# Substitutions in a nanobody directed at MabA

The target was the bacterial 3-oxoacyl-[acyl-carrier-protein] reductase MabA.

Target sequence: MTRRTALVTGANGGIGSAVCDRLRAAGVAVRTMDVAGPADVIVDLSADEIPAEATGDVDICVSVAGVVGTFAPAHSMSAKKWSRDIDVNLTGSFRVIQACLPGMRERRFGRIVAISSMAGQLGSPGKVAYAASKAGLHGMIRTIAIENCSLGITANCVLPGMIATPPVLALPEADQERIRAAVPSGRFGRPDEVADLVAFLARDASGYITAQEIGIDGGLQLNSLYVGPTRTGRADG

Starting nanobody, numbered sequentially along the chain: QVQLQESGGGLVQAGGSLRLSCAVSGITIKYADMYWYRQAPGKQRELVAIINPEGDTDYADSAKGRFTISRDNTKNTVYLQMDNLKPEDTAVYYCNAQLVPFSYWGQGTQVTVSS

Predicted structure:
């Protein structure tokens, strides 16, 4: 049995670190990549050359790296702020995935998973560049998938909703509760829940799942006005 | 409770300088986009300066070259250094923190620039 090698970008973030843990638990050799240490490869995806030795033997490429750019309404979003989200989230993801493809094609095996966002599908007020950069992944991944599917390579997007990461958990508890109330499941997702889905898509046995955009959002995309009794069960009226 | 307390405003002659501070409690600014806005009487509130968690900044055209936004995450405080002040800079200055999806506002500090 040949041990698989995974490359995980954004490996130090909440989702990235959970993905690394889950893949290691599955017996996968994990190479980490991040803009800052600790990581096996320290690279700024918006600026730096990607070392050839980092990507040539990669069987599983998980693109997690990204930024949430400055909050601003679309009419006042500067070109610099717009470009930063595009350069990191979209162009940077493409560069890493592109670098992995020749080896995957030669070996006739590959699992590509890009972490997008529900904001890429639904939009998000104040985050026009972020939403555009994440939506761009969907067309990119579909194209890569269809170009390479005859070679045993799959490519999929995972679209998380509200995940309990450090910035979210730093909010005041009342504000966290407001977010949880907007999620139909009534809670944040956990980084390890996202990681389980990534690991599932990365399996050898997952070869028929490709070109998909898979939401993991507790039902957030179907958030609707609740017009029935309150969740507390009070029926005073 | 989240509180943003601006200070450092006052009366200054044209050409002078002021340094505004925004002390934040109830949240950490480590993950927040921080803003300074201003509002003159009878006018709409307008953006002055932005600083994101990584320290990248941006400025309104009226502020470029004269104002500097900075942050000190260890003191949970944001600053606006205002140099070469002009009478048209007279306004109430507001600190704002964005920790998506929430927005938190200070009460404002008056800056008055005499000619």
């Amino acid at each position: 049995m040949t041990r698989r090698t995974a490359l995980v970008t954004g490996a130090n973030g909440g989702i990235g670190s959970a993905v690394c843990d889950r893949l290691r638990a599955a017996g996968v050799a994990v190479r980490t990549m991040d803009v800052a240490g600790p990581a096996d490869v320290i690279v700024d995806l918006s600026a730096d050359e990607i070392p050839a030795e980092a990507t040539g033997d990669v069987d599983i490429c998980v693109s997690v790296a990204g930024v949430v750019g400055t909050f601003a309404p679309a009419h006042s979003m500067s070109a610099k702020k717009w470009s930063r989200d595009i350069d990191v989230n979209l162009t940077g993801s493409f560069r890493v995935i592109q670098a992995c493809l020749p080896g995957m094609r030669e070996r006739r095996f590959g699992r590509i998973v890009a972490i997008s966002s529900m904001a890429g599908q639904l939009g998000s007020p104040g985050k026009v560049a972020y939403a555009a950069s994440k939506a761009g992944l969907h067309g990119m991944i579909r194209t890569i998938a269809i170009e390479n599917c005859s070679l045993g390579i799959t490519a999929n997007c995972v679209l998380p909703g509200m995940i309990a990461t450090p910035p979210v958990l730093a909010l005041p508890e009342a504000d966290q509760e407001r977010i949880r109330a907007a999620v139909p499941s009534g809670r944040f997702g956990r980084p390890d829940e996202v990681a389980d889905l990534v690991a599932f898509l990365a399996r050898d046995a997952s070869g028929y799942i490709t070109a998909q955009e898979i939401g993991i959002d507790g039902g957030l995309q179907l958030n609707s006005l609740y017009v029935g009794p309150t969740r507390t069960g009070r029926a005073d009226g | 409770q989240v509180q943003l307390q601006e200070s450092g405003g006052g009366l200054v002659q044209a050409g002078g300088s002021l340094r505004l501070s925004c002390a934040v409690s109830g949240i950490t600014i480590k993950y927040a986009d921080m803003y300074w806005y201003r509002q003159a009487p009878g006018k709409q509130r307008e953006l002055v300066a932005i600083i994101n968690p990584e320290g990248d900044t941006d400025y309104a055209d009226s502020a470029k070259g004269r104002f500097t936004i900075s942050r000190d995450n260890t003191k949970n405080t944001v600053y606006l250094q205002m140099d070469n002040l002009k009478p048209e800079d007279t306004a109430v200055y507001y600190c704002n923190a964005q920790l998506v999806p929430f927005s938190y506002w200070g009460q404002g500090t008056q800056v008055t620039v005499s000619s």

All structures were computed, and every effect came from comparing predicted interfaces rather than from measurement.

1. The first round put asparagine in place of Asp33 and aspartate in place of Asn52, a pair predicted to come out ahead of the starting binder in a test. In CDR1, Asn33 hydrogen-bonded to the backbone of target Gly69, whereas Asp33 had bonded to that of Phe71 and rested against Thr70. In CDR2, Asp52 turned a marginal contact into salt bridges with the target's Lys81 and Arg84. Charge complementarity plausibly helped, although neither substitution was isolated. This design became the template, the basis for subsequent rounds.

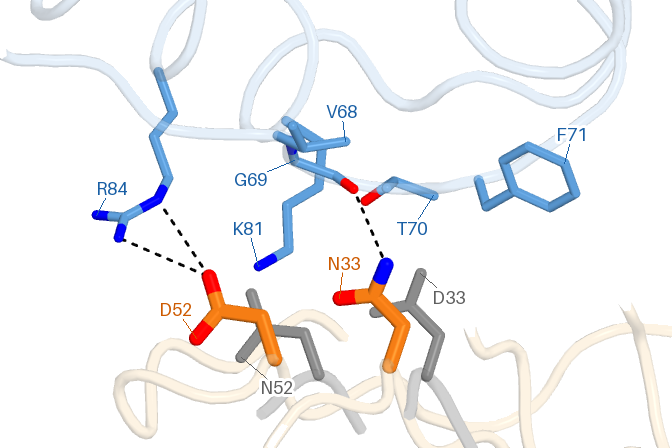
Asn33 and Asp52 near target Gly69, Phe71, Lys81 and Arg84, with old side chains gray, new ones orange and target residues blue. In every panel, a dashed line is a polar contact in that particular model; some don't hold up in repeat predictions, and the text doesn't count them.

2. Within the binder's CDR3, isoleucine in place of Pro101 and glutamine in place of Ser103 greatly increased predicted affinity. Gln103 gained a contact with target Phe71, while Ile101 only grazed Ile179, against which proline had packed. Binder Val100 moved from Phe71 to the target's Pro167, Val168 and Leu171, suggesting that the loop had settled better against this nonpolar surface. Both substitutions entered the template.

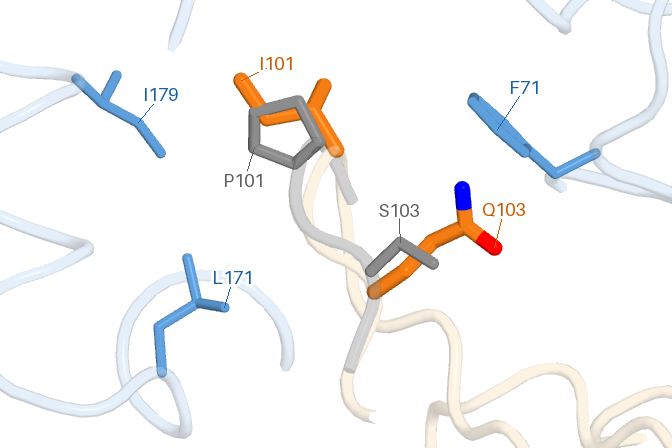
Isoleucine in place of Pro101 and glutamine in place of Ser103, with target Phe71, Leu171 and Ile179.

3. Threonine in place of Ile50 with glutamate in place of Asp56 did not appreciably move predicted binding. Thr50 gave up the packing against target Thr70 and scarcely reached Lys81. Glu56 kept a backbone hydrogen bond to target Lys81 and still lay against Arg84, but formed no salt bridge with either. The lost contacts appeared dispensable, and the template was unchanged.

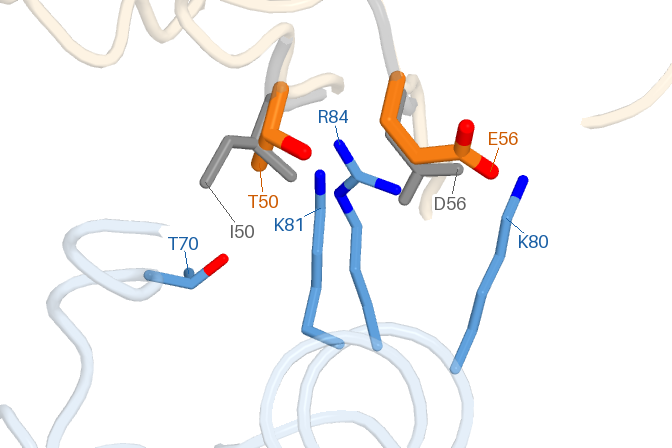
Threonine in place of Ile50 and glutamate in place of Asp56, with target Thr70, Lys81 and Arg84.

4. In the case of valine in place of Asn33 and arginine in place of Phe102, predicted binding suffered. Valine's side chain could not supply the hydrogen bond to target Gly69. The CDR3 phenylalanine had lain against the target's Leu171, Asp175, Arg178 and Ile179; arginine formed a salt bridge with Asp175 but left Ile179 and brought positive charge close to Arg178. Either substitution could have caused the decline, and neither was kept.

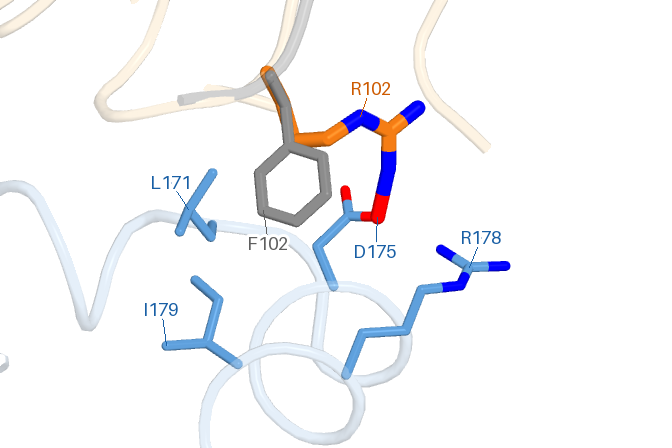
Arginine in place of Phe102, with target Leu171, Asp175, Arg178 and Ile179.

5. The variant with proline in place of Asp52 and tyrosine in place of Val100, modelled with the target, was seemingly a much weaker binder. Proline made no lasting contact, and the salt bridges to target Lys81 and Arg84 vanished from both position 52 and binder Asp56. Tyr100 reached the target's Met162 and Ile179 but left Pro167. Lost charge pairing, an oversized ring or both may have been responsible. The template stood.

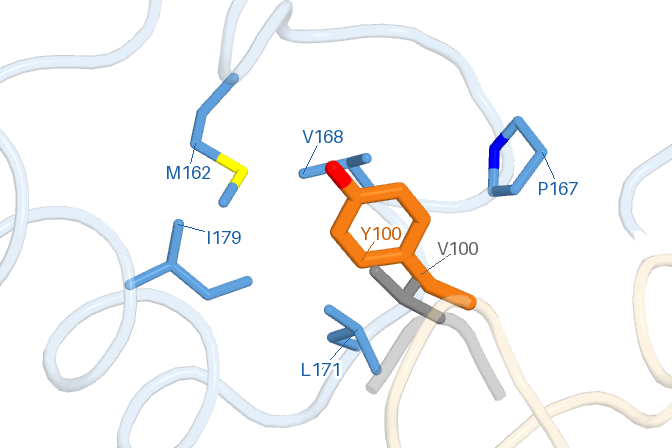
Tyrosine in place of Val100, with target Met162, Pro167, Val168, Leu171 and Ile179.

6. With proline in place of Tyr31 and isoleucine in place of Leu99, predicted affinity fell steeply. The CDR1 tyrosine had spanned target Pro166, Pro167 and Ala170, whereas proline reached only Pro167. In CDR3, Ile99, which branches nearer the backbone than leucine, held target Leu171 but lost Ala170. Poorer coverage of this nonpolar helical surface was the likely cost, and both were discarded.

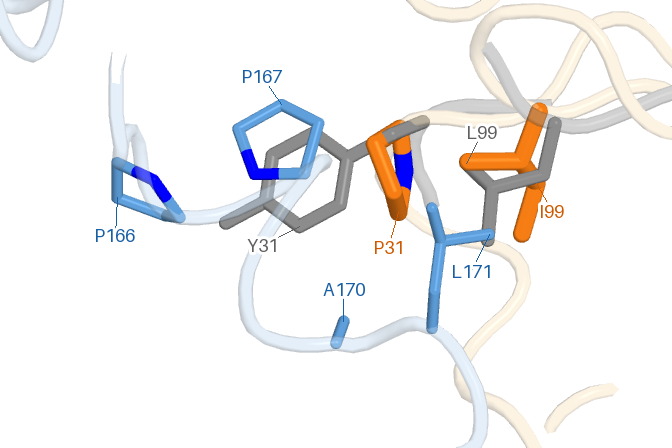
Proline in place of Tyr31 and isoleucine in place of Leu99, with target Pro166, Pro167, Ala170 and Leu171.

7. If tested, isoleucine in place of Tyr31 with glutamine in place of Phe102 would be expected to finish far behind the template. Ile31, though hydrophobic, also retained only target Pro167. Gln102 hydrogen-bonded to target Arg178 but abandoned Leu171 and Ile179. The new polar contact apparently could not make up for removing the broad faces of both aromatic rings. Neither substitution was adopted.

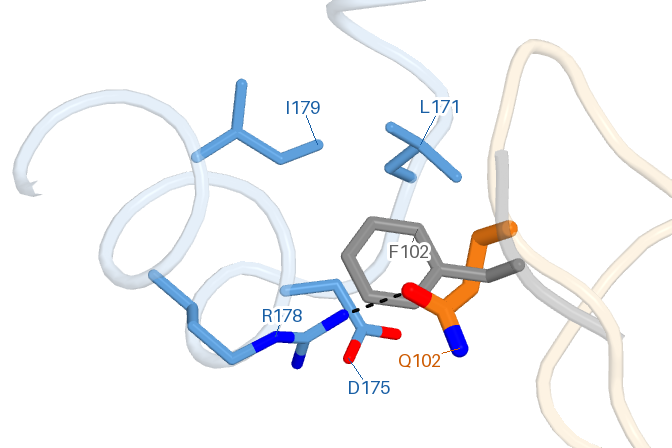
Glutamine in place of Phe102, with target Leu171, Asp175, Arg178 and Ile179.

8. Within CDR2, phenylalanine in place of Asp56 and alanine in place of Thr57 left predicted affinity essentially unaltered. Phe56 exchanged the salt bridges for packing against target Lys80 and Arg84, whose long side chains offer nonpolar surface as well as charge. Ala57 preserved the hydrogen bond to Lys80, which was made through the binder's backbone. The template was retained.

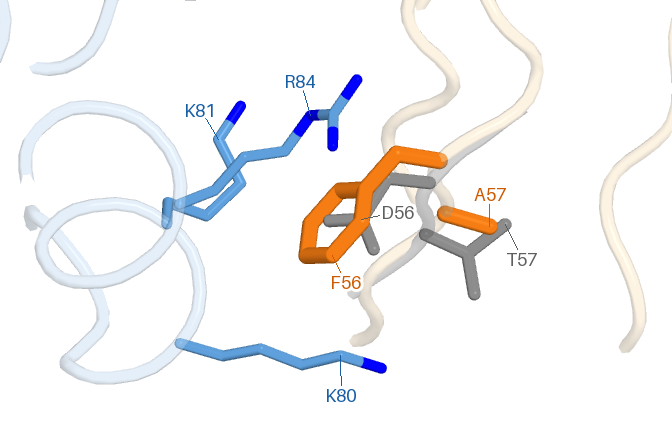
Phenylalanine in place of Asp56 and alanine in place of Thr57, with target Lys80, Lys81 and Arg84.

9. Glutamate in place of Asp52 with serine in place of Gln103 made little difference to modelled binding. The longer acid kept the salt bridges to target Lys81 and Arg84 and added hydrogen bonds to Thr70, while serine lost touch with Phe71. Either these effects cancelled or Gln103 had contributed little in round 2. The template stayed as it was.

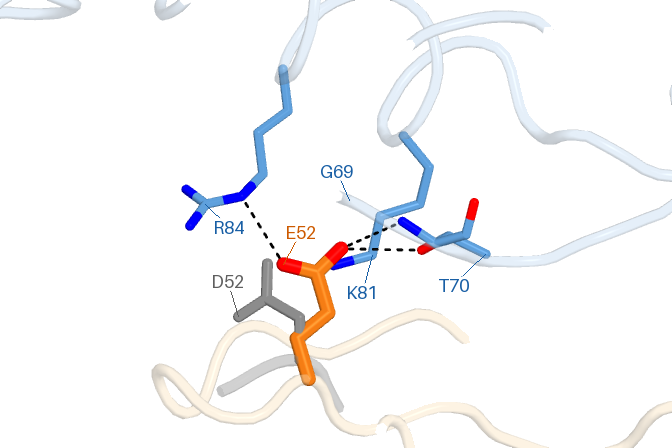
Glutamate in place of Asp52, with target Gly69, Thr70, Lys81 and Arg84.

10. As for serine in place of Asp58 and isoleucine in place of Leu99, predicted binding worsened. In CDR2, the shorter, uncharged Ser58 lost the hydrogen bond to target Ser78 and the contact with Lys80. Ile99 again failed to reach target Ala170. Its presence in both this decline and that of round 6 cast suspicion on it without clearing Ser58. Both were dropped.

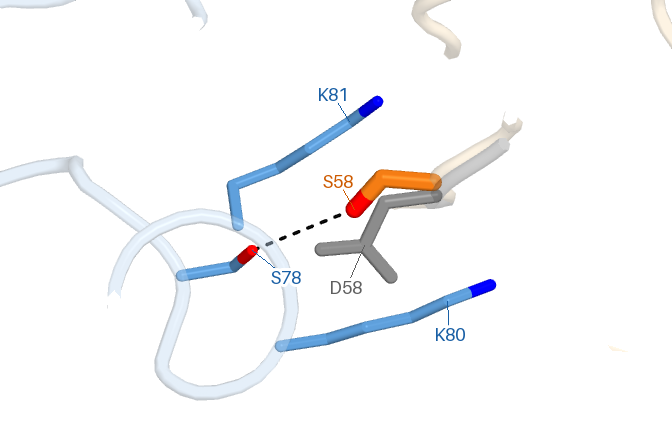
Serine in place of Asp58, with target Ser78, Lys80 and Lys81.

11. Modelled in the complex, the variant with glutamate in place of Ile101 and aspartate in place of Gln103 seemed no different as a binder. Glu101 traded a faint contact with target Ile179 for a salt bridge with Lys127, and Asp103 still rested against Phe71. This tolerance hinted that the gain in round 2 owed more to removing proline than to isoleucine itself. The template was not replaced.

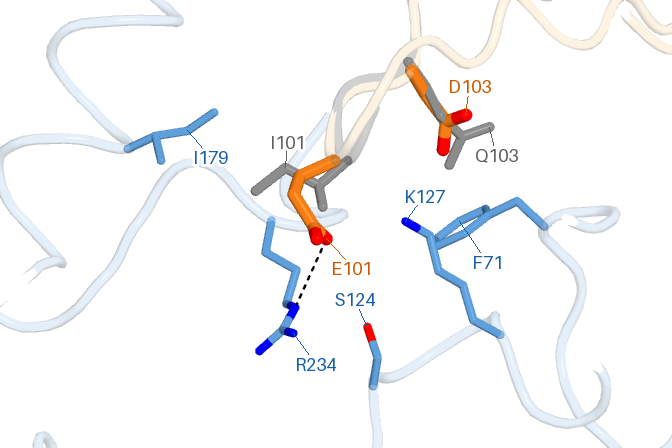
Glutamate in place of Ile101 and aspartate in place of Gln103, with target Phe71, Lys127 and Ile179.

12. With aspartate in place of Tyr35 and glutamine in place of Glu54, predicted affinity held about steady. Asp35 lost the tyrosine's hydrogen bond to the backbone of target Phe71, and position 54 remained only loosely in touch with Val67 and Arg84. Binder Asp56 gained a salt bridge with target Lys80, which may have compensated. The template carried on unchanged.

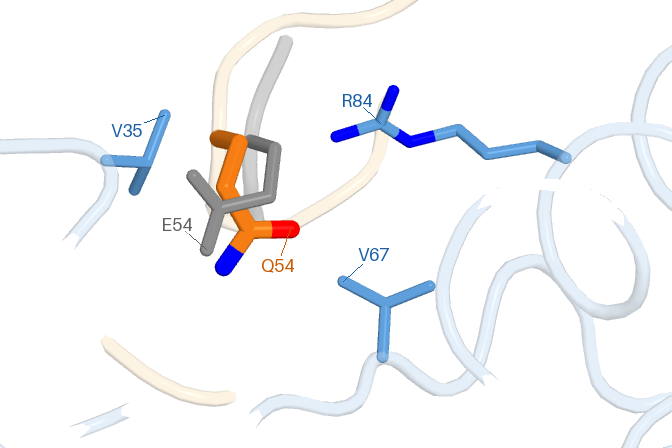
Glutamine in place of Glu54, with target Val35, Val67 and Arg84.

13. A test of asparagine in place of Tyr31 and leucine in place of Gln98 was predicted to leave the binder well behind the template. In CDR3, Leu98 lay against target Phe71 as glutamine had. Asn31, like proline and isoleucine before it, lost target Pro166 and Ala170. The repeated pattern implicated the missing tyrosine, although it was never replaced alone. Neither substitution was kept.

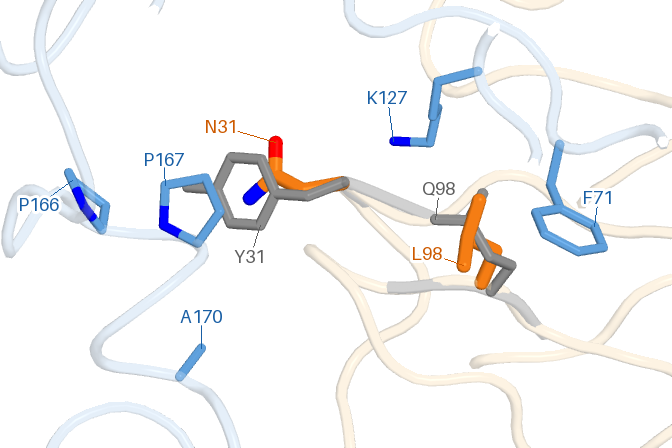
Asparagine in place of Tyr31 and leucine in place of Gln98, with target Phe71, Pro166, Pro167 and Ala170.

14. Within the binder, phenylalanine in place of Asp56 and glutamate in place of Gln98 increased predicted affinity. Glu98 left target Phe71 for a salt bridge with Lys127. Phe56 packed along the target's Lys80, Lys81 and Arg84, while binder Asp52 kept its bridge to Arg84 but lost that to Lys81. Since Phe56 had brought no gain alongside Ala57 in round 8, Glu98 was the likelier contributor, though this was not established. Both joined the template.

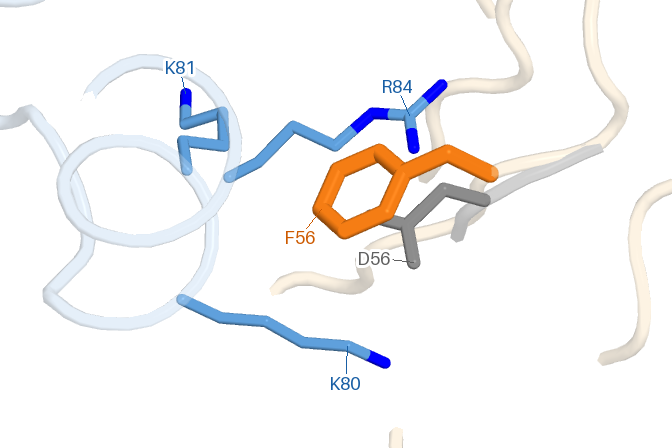
Phenylalanine in place of Asp56, with target Lys80, Lys81 and Arg84.

15. Leucine in place of Glu98 with lysine in place of Tyr104 severely impaired predicted binding. Leu98 rested against target Phe71, forfeiting the salt bridge with Lys127. At the end of CDR3, Tyr104 had hydrogen-bonded to target Asp175; lysine, despite its complementary charge, found no stable partner. Both losses may have mattered, and the template was kept.

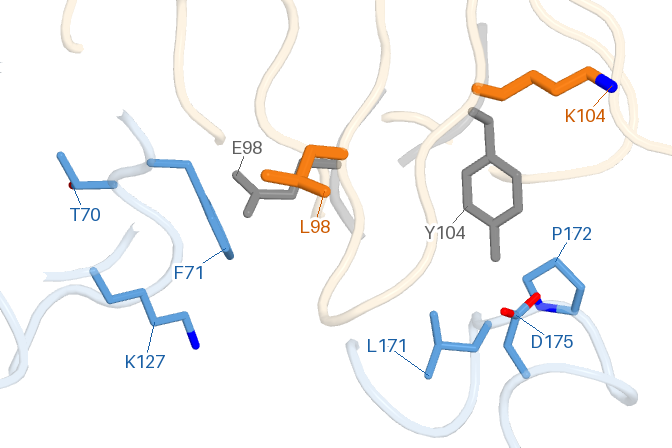
Leucine in place of Glu98 and lysine in place of Tyr104, with target Phe71, Lys127 and Asp175.

The best design was that of round 14, carrying Asn33, Asp52, Phe56, Glu98, Ile101 and Gln103. It was predicted to bind far better than the starting nanobody, with a confidently modelled interface.

Final sequence: QVQLQESGGGLVQAGGSLRLSCAVSGITIKYANMYWYRQAPGKQRELVAIIDPEGFTDYADSAKGRFTISRDNTKNTVYLQMDNLKPEDTAVYYCNAELVIFQYWGQGTQVTVSS

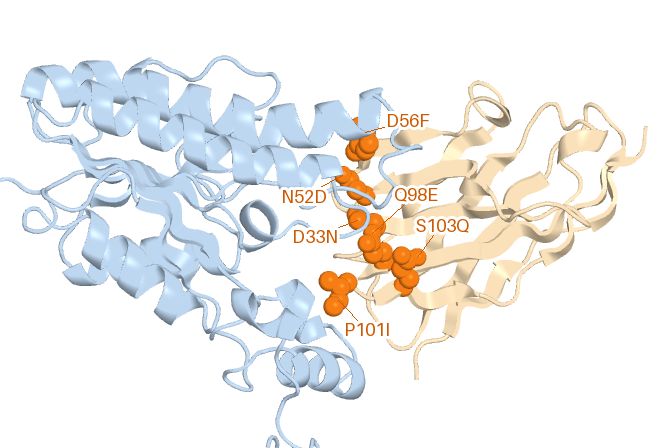
The final complex, with the target pale blue, the binder pale orange and side chains differing from the start as orange spheres.

Because substitutions came in pairs, preferences at single positions remained inferences. The predictions favored broad coverage of the target's surface from Pro166 to Ile179, with tyrosine at binder position 31, leucine at 99, valine at 100 and phenylalanine at 102. They also favored acids facing the target's basic residues: aspartate or glutamate at binder position 52 for Arg84, and glutamate at 98 for Lys127. Hydrogen bonds from binder Asn33, Asp58 and Tyr104 to target Gly69, Ser78 and Asp175, respectively, appeared worth preserving. Binder position 56 accepted an acid or an aromatic ring, and 35, 50, 54, 57, 101 and 103 tolerated change. The features to avoid were those of the designs predicted to be weaker, chiefly smaller side chains at 31, polar ones at 102, proline at 52, leucine at 98, isoleucine at 99, tyrosine at 100 and lysine at 104.